# Side-chain changes in a minibinder against Hfq

The starting design is a helical, 94-residue minibinder that rests mainly its third and fourth helices against a helix and neighbouring strands of the Bacillus RNA chaperone Hfq.

Target sequence: MATAERQAKQSEVKKKPSQHRVQNTYLQRHVGHTLVCLLNSKTKVKGKLLEYDTYTLLLETPEGEEFLVFKHHIELIKKIKAE

Starting binder: SLARRIERIIRRIIRAVKARDWRRAKRLSRRLVRVVRSPRAFRIFERVAKRFLDDYPEVASFLLMLMYRARRRGPNISDRQLDEIIDDLLAELQ

Computed backbone of the complex, before any changes:
Amino acid sequence: MATAERQAKQSEVKKKPSQHRVQNTYLQRHVGHTLVCLLNSKTKVKGKLLEYDTYTLLLETPEGEEFLVFKHHIELIKKIKAE
Amino acid sequence: SLARRIERIIRRIIRAVKARDWRRAKRLSRRLVRVVRSPRAFRIFERVAKRFLDDYPEVASFLLMLMYRARRRGPNISDRQLDEIIDDLLAELQ
Repeated sequence: MATAERQAKQSEVKKKPSQHRVQNTYLQRHVGHTLVCLLNSKTKVKGKLLEYDTYTLLLETPEGEEFLVFKHHIELIKKIKAE
Repeated sequence: SLARRIERIIRRIIRAVKARDWRRAKRLSRRLVRVVRSPRAFRIFERVAKRFLDDYPEVASFLLMLMYRARRRGPNISDRQLDEIIDDLLAELQ
């Protein structure tokens, strides 16, 4: 009898390794820090990174205004000096 | 001091996460939200938590996002709302 595999296929679903790994590491380390995003429209958006998910960043201006920025519209992200 | 109290709670959360004690990590995270109730406490929390981004980026980012989300909900956040936020964010650490 072949060794039964026992349903022990613990398919622990892990996040897709390496997909967006560089992006996720960058954003994770910069939560709470001020970013400048260059958008496809050539507009720059500046704010403190509050949160992010797969598709978006949530930024806060010094005045406390919050922007939801869609990652698809971003060409570049740069950290700038904190206050 | 408040900064030292906040740091102590953060280090306990880090230990709980390292031990995969998610029930304890959640309980301590809830306590931290209760300690950080004023704008001054929030500024202190932010300064302290950022110091952990280099060495404990997953936990530090989790705590920062938790506090930003809790602040958006306001001072009258219910225990249920807070638990939902913590559960959502803790799922990313597992």

The binder's Leu64, Met65 and Tyr68 cover a patch formed by target Val31, Gly32 and Leu50, while nearby arginines pair with target Glu51 and Glu60. All structures and binding effects here are computed, and would take experiments to confirm. Each mutant is compared with the parent sequence, the best design up to that point. Residues belong to the binder unless assigned to Hfq or the target.

## K50E and R71L

Lys50 hydrogen-bonds to the backbone of target Gly32, and Arg71 pairs with target Glu60. Should we worry that K50E with R71L might wreck binding?

Yes, binding is predicted to worsen sharply, and no reliable pose emerges. Losing those polar links may be responsible, though the two effects cannot be separated.

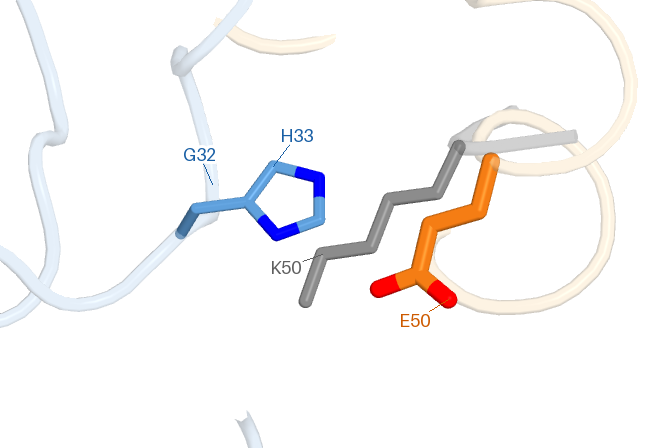
K50E overlaid on the parent's pose near target Gly32 and His33, with the old side chain gray, the new one orange and target residues blue. These views use one predicted model apiece and draw its polar contacts as dashes; the description keeps to bonds found in a majority of the models.

## Y68I and R69I

Tyr68 lies against target Gly32 and Leu50, and Arg69 pairs with target Glu51. Do Y68I and R69I push affinity up or down?

Far down, by prediction, leaving the binder without a dependable placement. Isoleucine probably replaces neither the broad ring nor the positive charge.

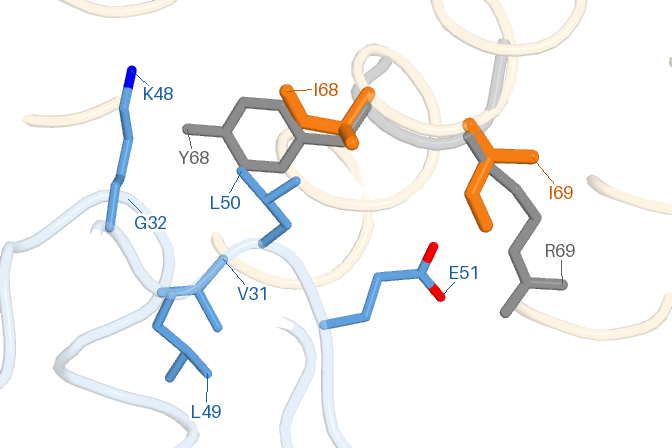
Y68I and R69I overlaid on the parent's pose near target Gly32, Leu50 and Glu51.

## E58Y and M65R

Glu58 grazes target Gln28, while Met65 rests on target Val31 and Glu51. Do E58Y and M65R raise, lower or preserve binding?

They raise predicted binding, and both are carried forward. Tyr58 settles against target Gln28. Arg65 keeps methionine's contacts and forms a salt bridge to target Glu51, while Arg72 switches its bridge to target Glu66. Either change could explain the gain.

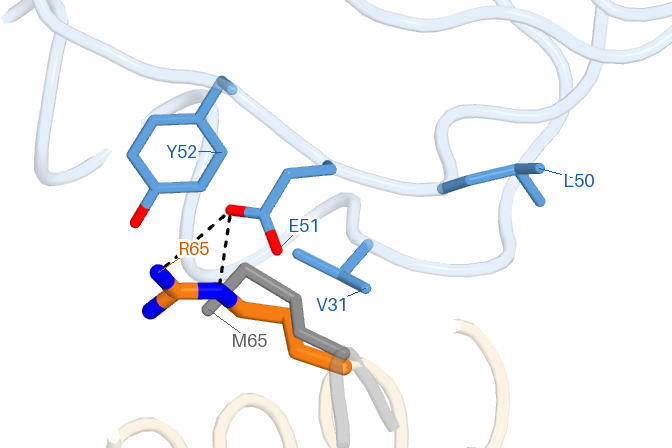
M65R beside target Val31, Glu51 and Tyr52.

## F62D

Phe62 has no lasting contact with Hfq. What is the verdict on F62D?

Neutral in the prediction, so the parent sequence stays. Asp62 also makes no steady contact, which probably explains the indifference.

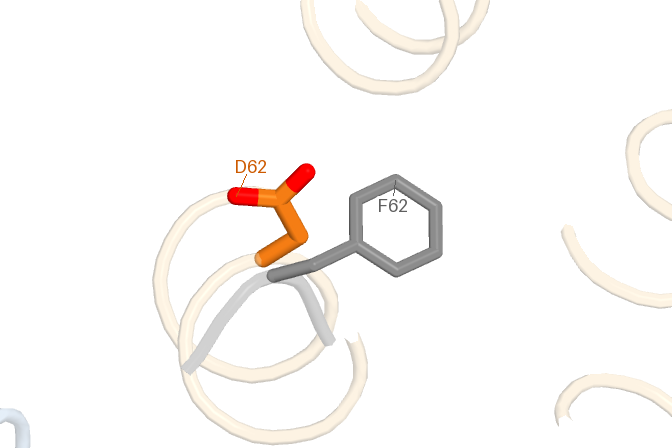
F62D, with no target residue near enough to show.

## L53Q and F62D

Leu53 leans on target Arg29, and Phe62 has no regular partner. Does L53Q with F62D leave affinity unchanged?

No, predicted affinity increases, and both changes are kept. Gln53 still leans on target Arg29, but also hydrogen-bonds to target His33 and the backbone of target Gln28, Arg29 and Val31. Since F62D alone is neutral, glutamine's amide, both a donor and an acceptor, likely supplies the gain.

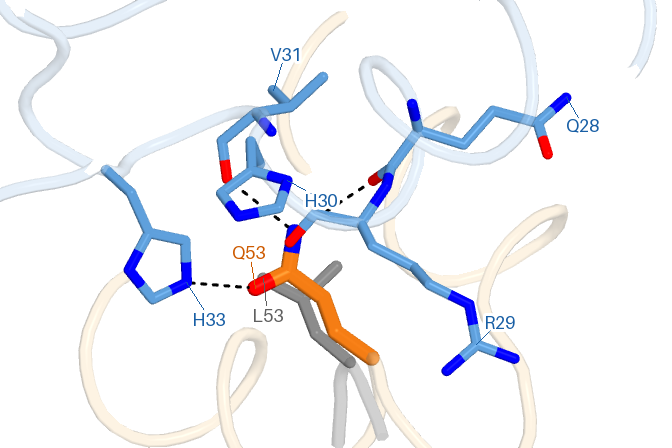
L53Q among target Gln28, Arg29, Val31 and His33.

## L64F

Leu64 sits against target Val31. Is there reason to fear that L64F might spoil binding?

Yes, modelled binding is much worse. Phe64 reaches target Gly32 as well, but the binder shifts, Lys50 stops packing there, and Gln53 loses its bond to target Gln28. The ring seems too bulky for this spot.

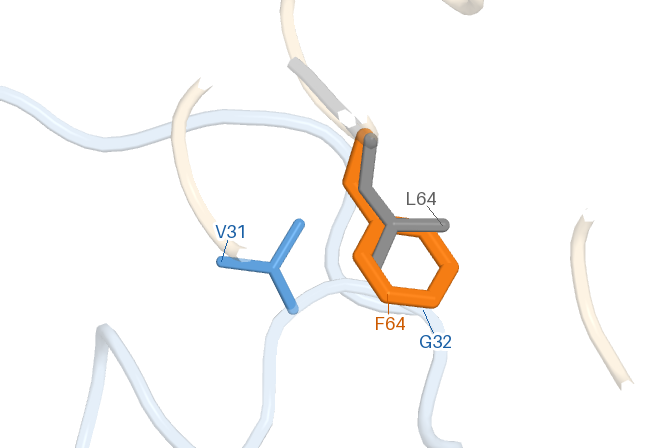
L64F against target Val31 and Gly32.

## S61G

Ser61 touches target Gln28. Which way does S61G move affinity?

Up, as computed, and it joins the parent sequence. Gly61 hardly meets Hfq, but Tyr58 gains a hydrogen bond to target Thr25, and Asp62 and the Tyr58 backbone bond to target Gln28. Removing the side chain probably makes room for these neighbours, outweighing glycine's usual cost in a helix.

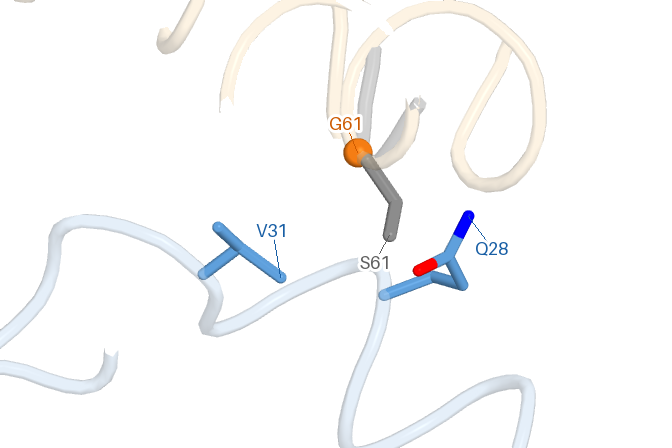
S61G near target Gln28 and Val31, with the old binder overlaid on the new pose.

## K50L and Q53R

Lys50 and Gln53 both hydrogen-bond to Hfq's backbone and contact its His33. Do K50L and Q53R strengthen, weaken or preserve binding?

They greatly weaken predicted binding. Both new residues touch target His33, but the backbone bonds vanish and the binder moves. Arg53 also approaches target Lys79, where like charges may repel.

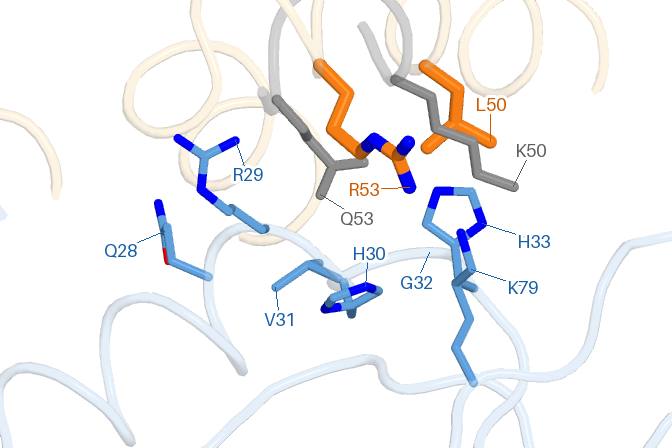
Q53R and K50L near target Arg29, Gly32, His33 and Lys79.

## L64A

Leu64 makes a hydrophobic contact with target Val31. What is the verdict on L64A?

Strongly detrimental, by prediction. Ala64 still touches target Val31, but Lys50 no longer packs against target Gly32. With phenylalanine also unfavorable, the site appears to need leucine's intermediate size.

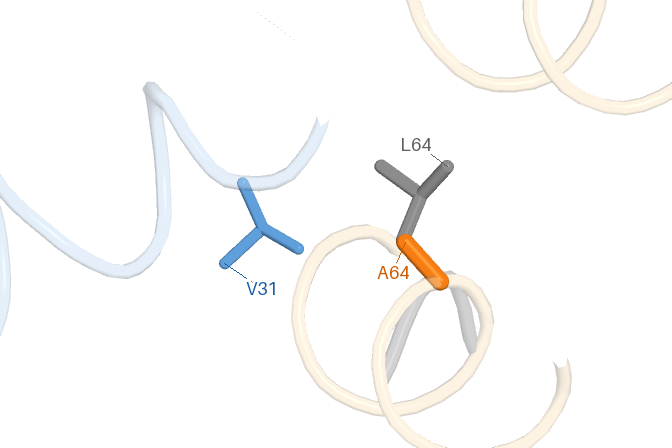
L64A beside target Val31.

## K50N and Q53S

Lys50 bonds to the backbone of target Gly32, and Gln53 to the stretch just before it. Do K50N and Q53S leave affinity intact?

No, computed affinity drops. Asn50 keeps the bond to target Gly32, whereas Ser53 holds only target His33. Serine is probably too short to reach the backbone, although K50N may contribute.

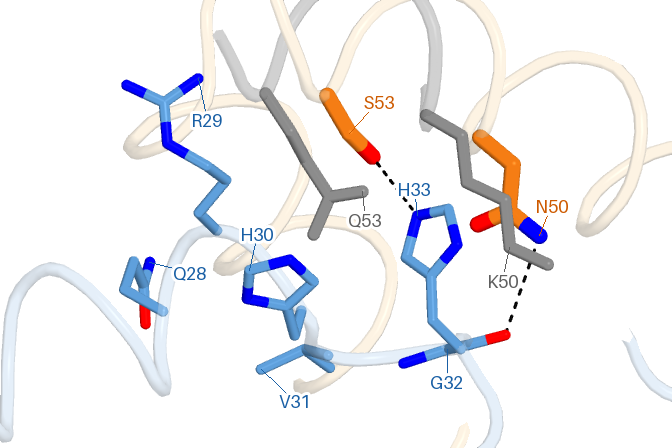
Q53S and K50N along target Gln28 through His33.

## Q94T

Gln94, at the binder's end, has no stable partner on Hfq. Should we worry about Q94T?

No, it is predicted to leave binding alone, and is not kept. Thr94 finds no stable partner either, which likely explains the result.

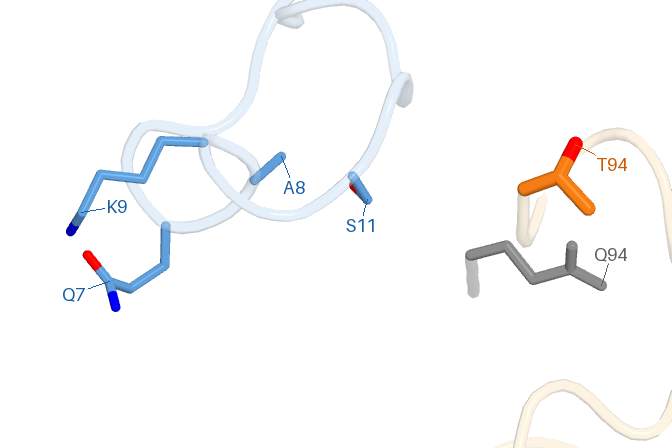
Q94T near target Gln7, Ala8, Lys9 and Ser11.

## Q53M

Gln53 bonds to Hfq's backbone and His33 while resting on its Arg29. Does Q53M push affinity up or down?

Down, in the prediction. Met53 retains only the packing against target Arg29, and Asp54 loses its backbone bond to that residue. Methionine has similar reach, so the missing amide is the likely cause.

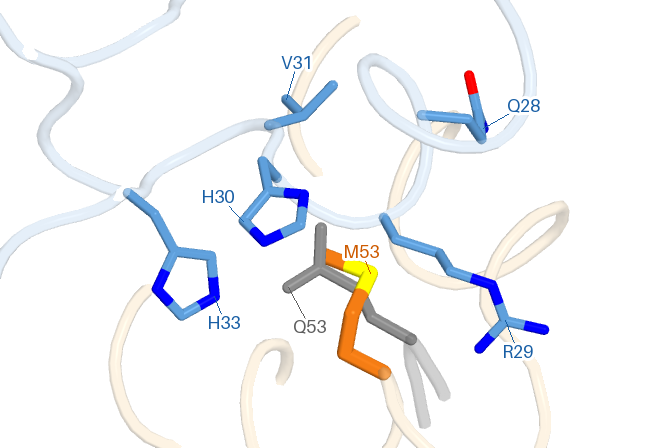
Q53M beside target Gln28, Arg29, Val31 and His33.

## K50N and R72Y

Lys50 engages target Gly32 and His33, and Arg72 lies against target Glu66. Do K50N and R72Y raise, lower or preserve binding?

They lower modelled binding steeply. The binder shifts, and both new residues merely brush Hfq. Asn50 keeps its backbone bond when paired with Q53S, so its loss here may reflect the combination with R72Y.

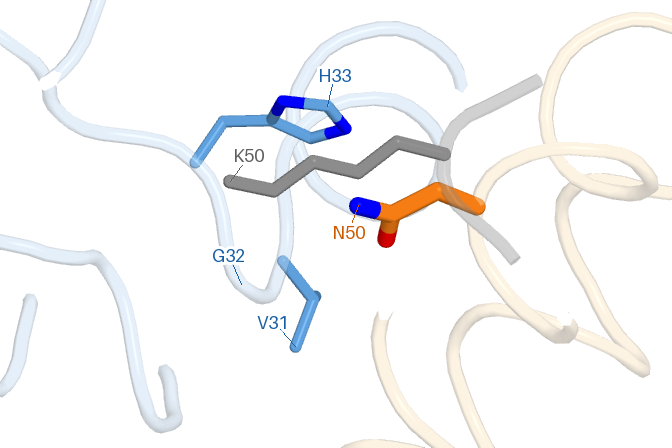
K50N near target Val31, Gly32 and His33.

## L64F and L93Y

Leu64 rests on target Val31, while Leu93 has no consistent contact. How do L64F and L93Y fare together?

They are predicted to be detrimental. Phe64 again reaches target Gly32 as Lys50 loses its packing there. Tyr93 meets target Lys15, which pairs with Glu92 but also nears the like-charged Arg65. These peripheral contacts apparently cannot offset crowding at position 64.

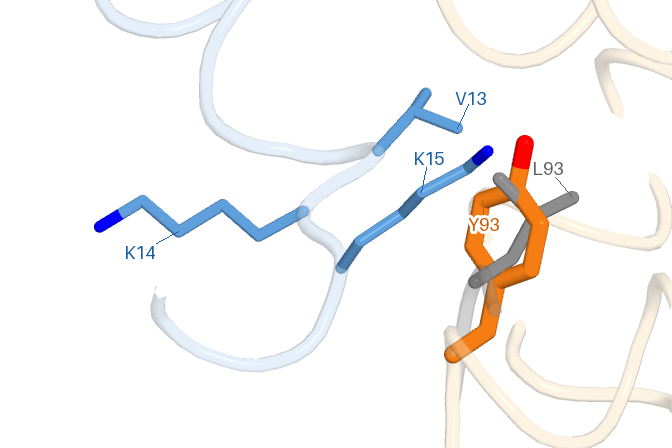
L93Y near target Val13, Lys14 and Lys15, with the old binder overlaid on the new pose.

## Q53D and D54E

Gln53 bonds to Hfq's backbone, and Asp54 uses its own backbone to bond to target Arg29. Does affinity survive Q53D and D54E intact?

No, predicted affinity falls sharply. The pose changes, Asp53 bonds only to target His33, and Glu54 scarcely reaches target Arg29. Aspartate is shorter than glutamine and lacks its donor group, which plausibly explains part of the loss.

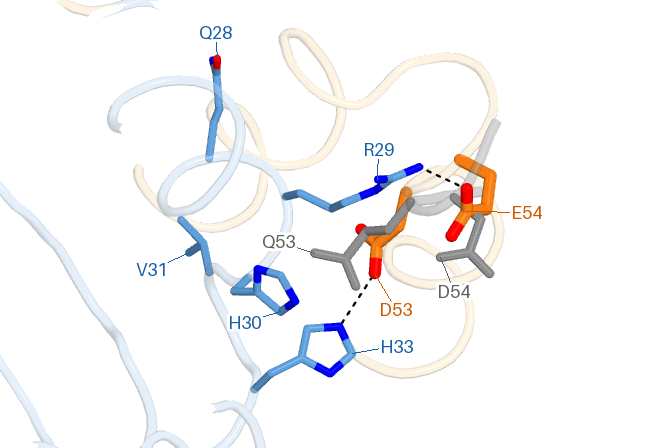
Q53D and D54E near target Gln28, Arg29 and His33.

## D62N

Asp62 hydrogen-bonds to target Gln28. Might D62N wreck binding?

No, computed binding is about the same, and the parent sequence stays. Asn62 keeps the bond, suggesting that charge is dispensable here. Arg65 and the Tyr58 backbone lose their bonds to target Gln28 without evident cost.

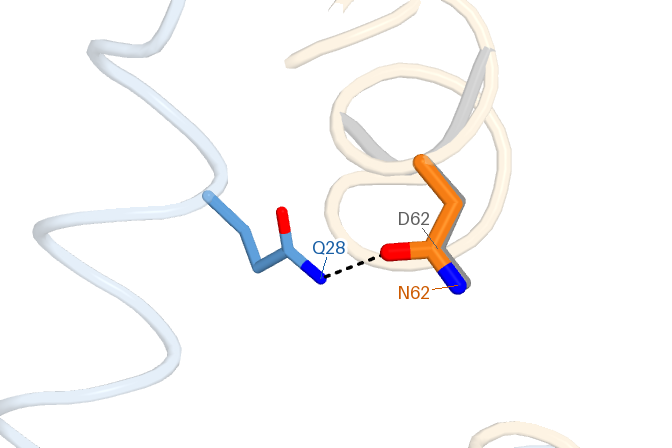
D62N beside target Gln28, with the old binder overlaid on the new pose.

## Q53M and Q94E

Gln53 bonds to Hfq's backbone and His33, while Gln94 has no lasting contact. Do Q53M and Q94E send affinity up or down?

Down, as modelled. Met53 only rests on target Arg29, and Glu94 stays unengaged. The result resembles Q53M alone, again pointing to the lost hydrogen bonds.

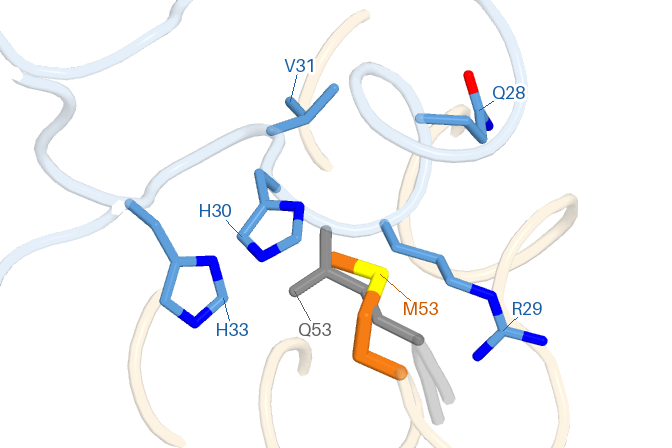
Q53M among target Gln28, Arg29, Val31 and His33.

## E58Y, M65R, L53Q, F62D and S61G together

The best design carries these changes and is predicted to bind far better than the start, with a confidently modelled interface.

Final binder: SLARRIERIIRRIIRAVKARDWRRAKRLSRRLVRVVRSPRAFRIFERVAKRFQDDYPYVAGDLLRLMYRARRRGPNISDRQLDEIIDDLLAELQ

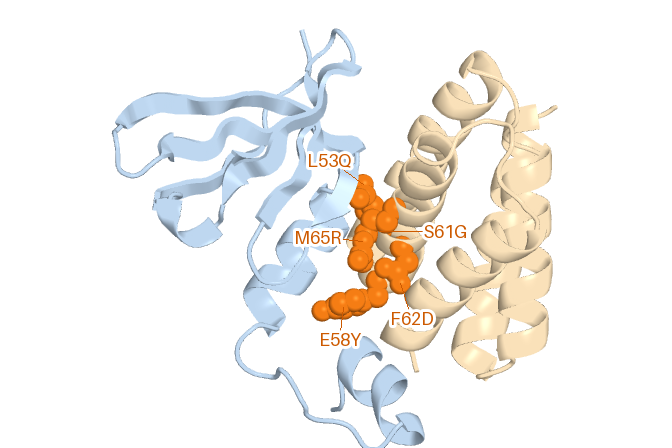
The final complex, with Hfq pale blue, the binder pale orange and side chains that differ from the start as orange spheres.

The predictions favor a binder that hydrogen-bonds to Hfq's backbone between its Gln28 and Gly32. Glutamine suits position 53, offering both reach and an amide. Lysine appears to suit position 50, though it is never changed alone. Beside them, leucine at 64 fits target Val31, and Tyr68 covers the adjoining patch.

Around this centre, the predictions favor glycine at 61, with Tyr58 and either aspartate or asparagine at 62 meeting target Gln28. Arginines at 65, 69, 71 and 72 face target Glu51, Glu60 and Glu66, while Glu46 pairs with target Lys48. Position 94 seems to matter little. The predictions argue against short, nonpolar or charged replacements at 53, a much larger or smaller residue at 64, and combinations that strip away Lys50, Tyr68 or the interface arginines.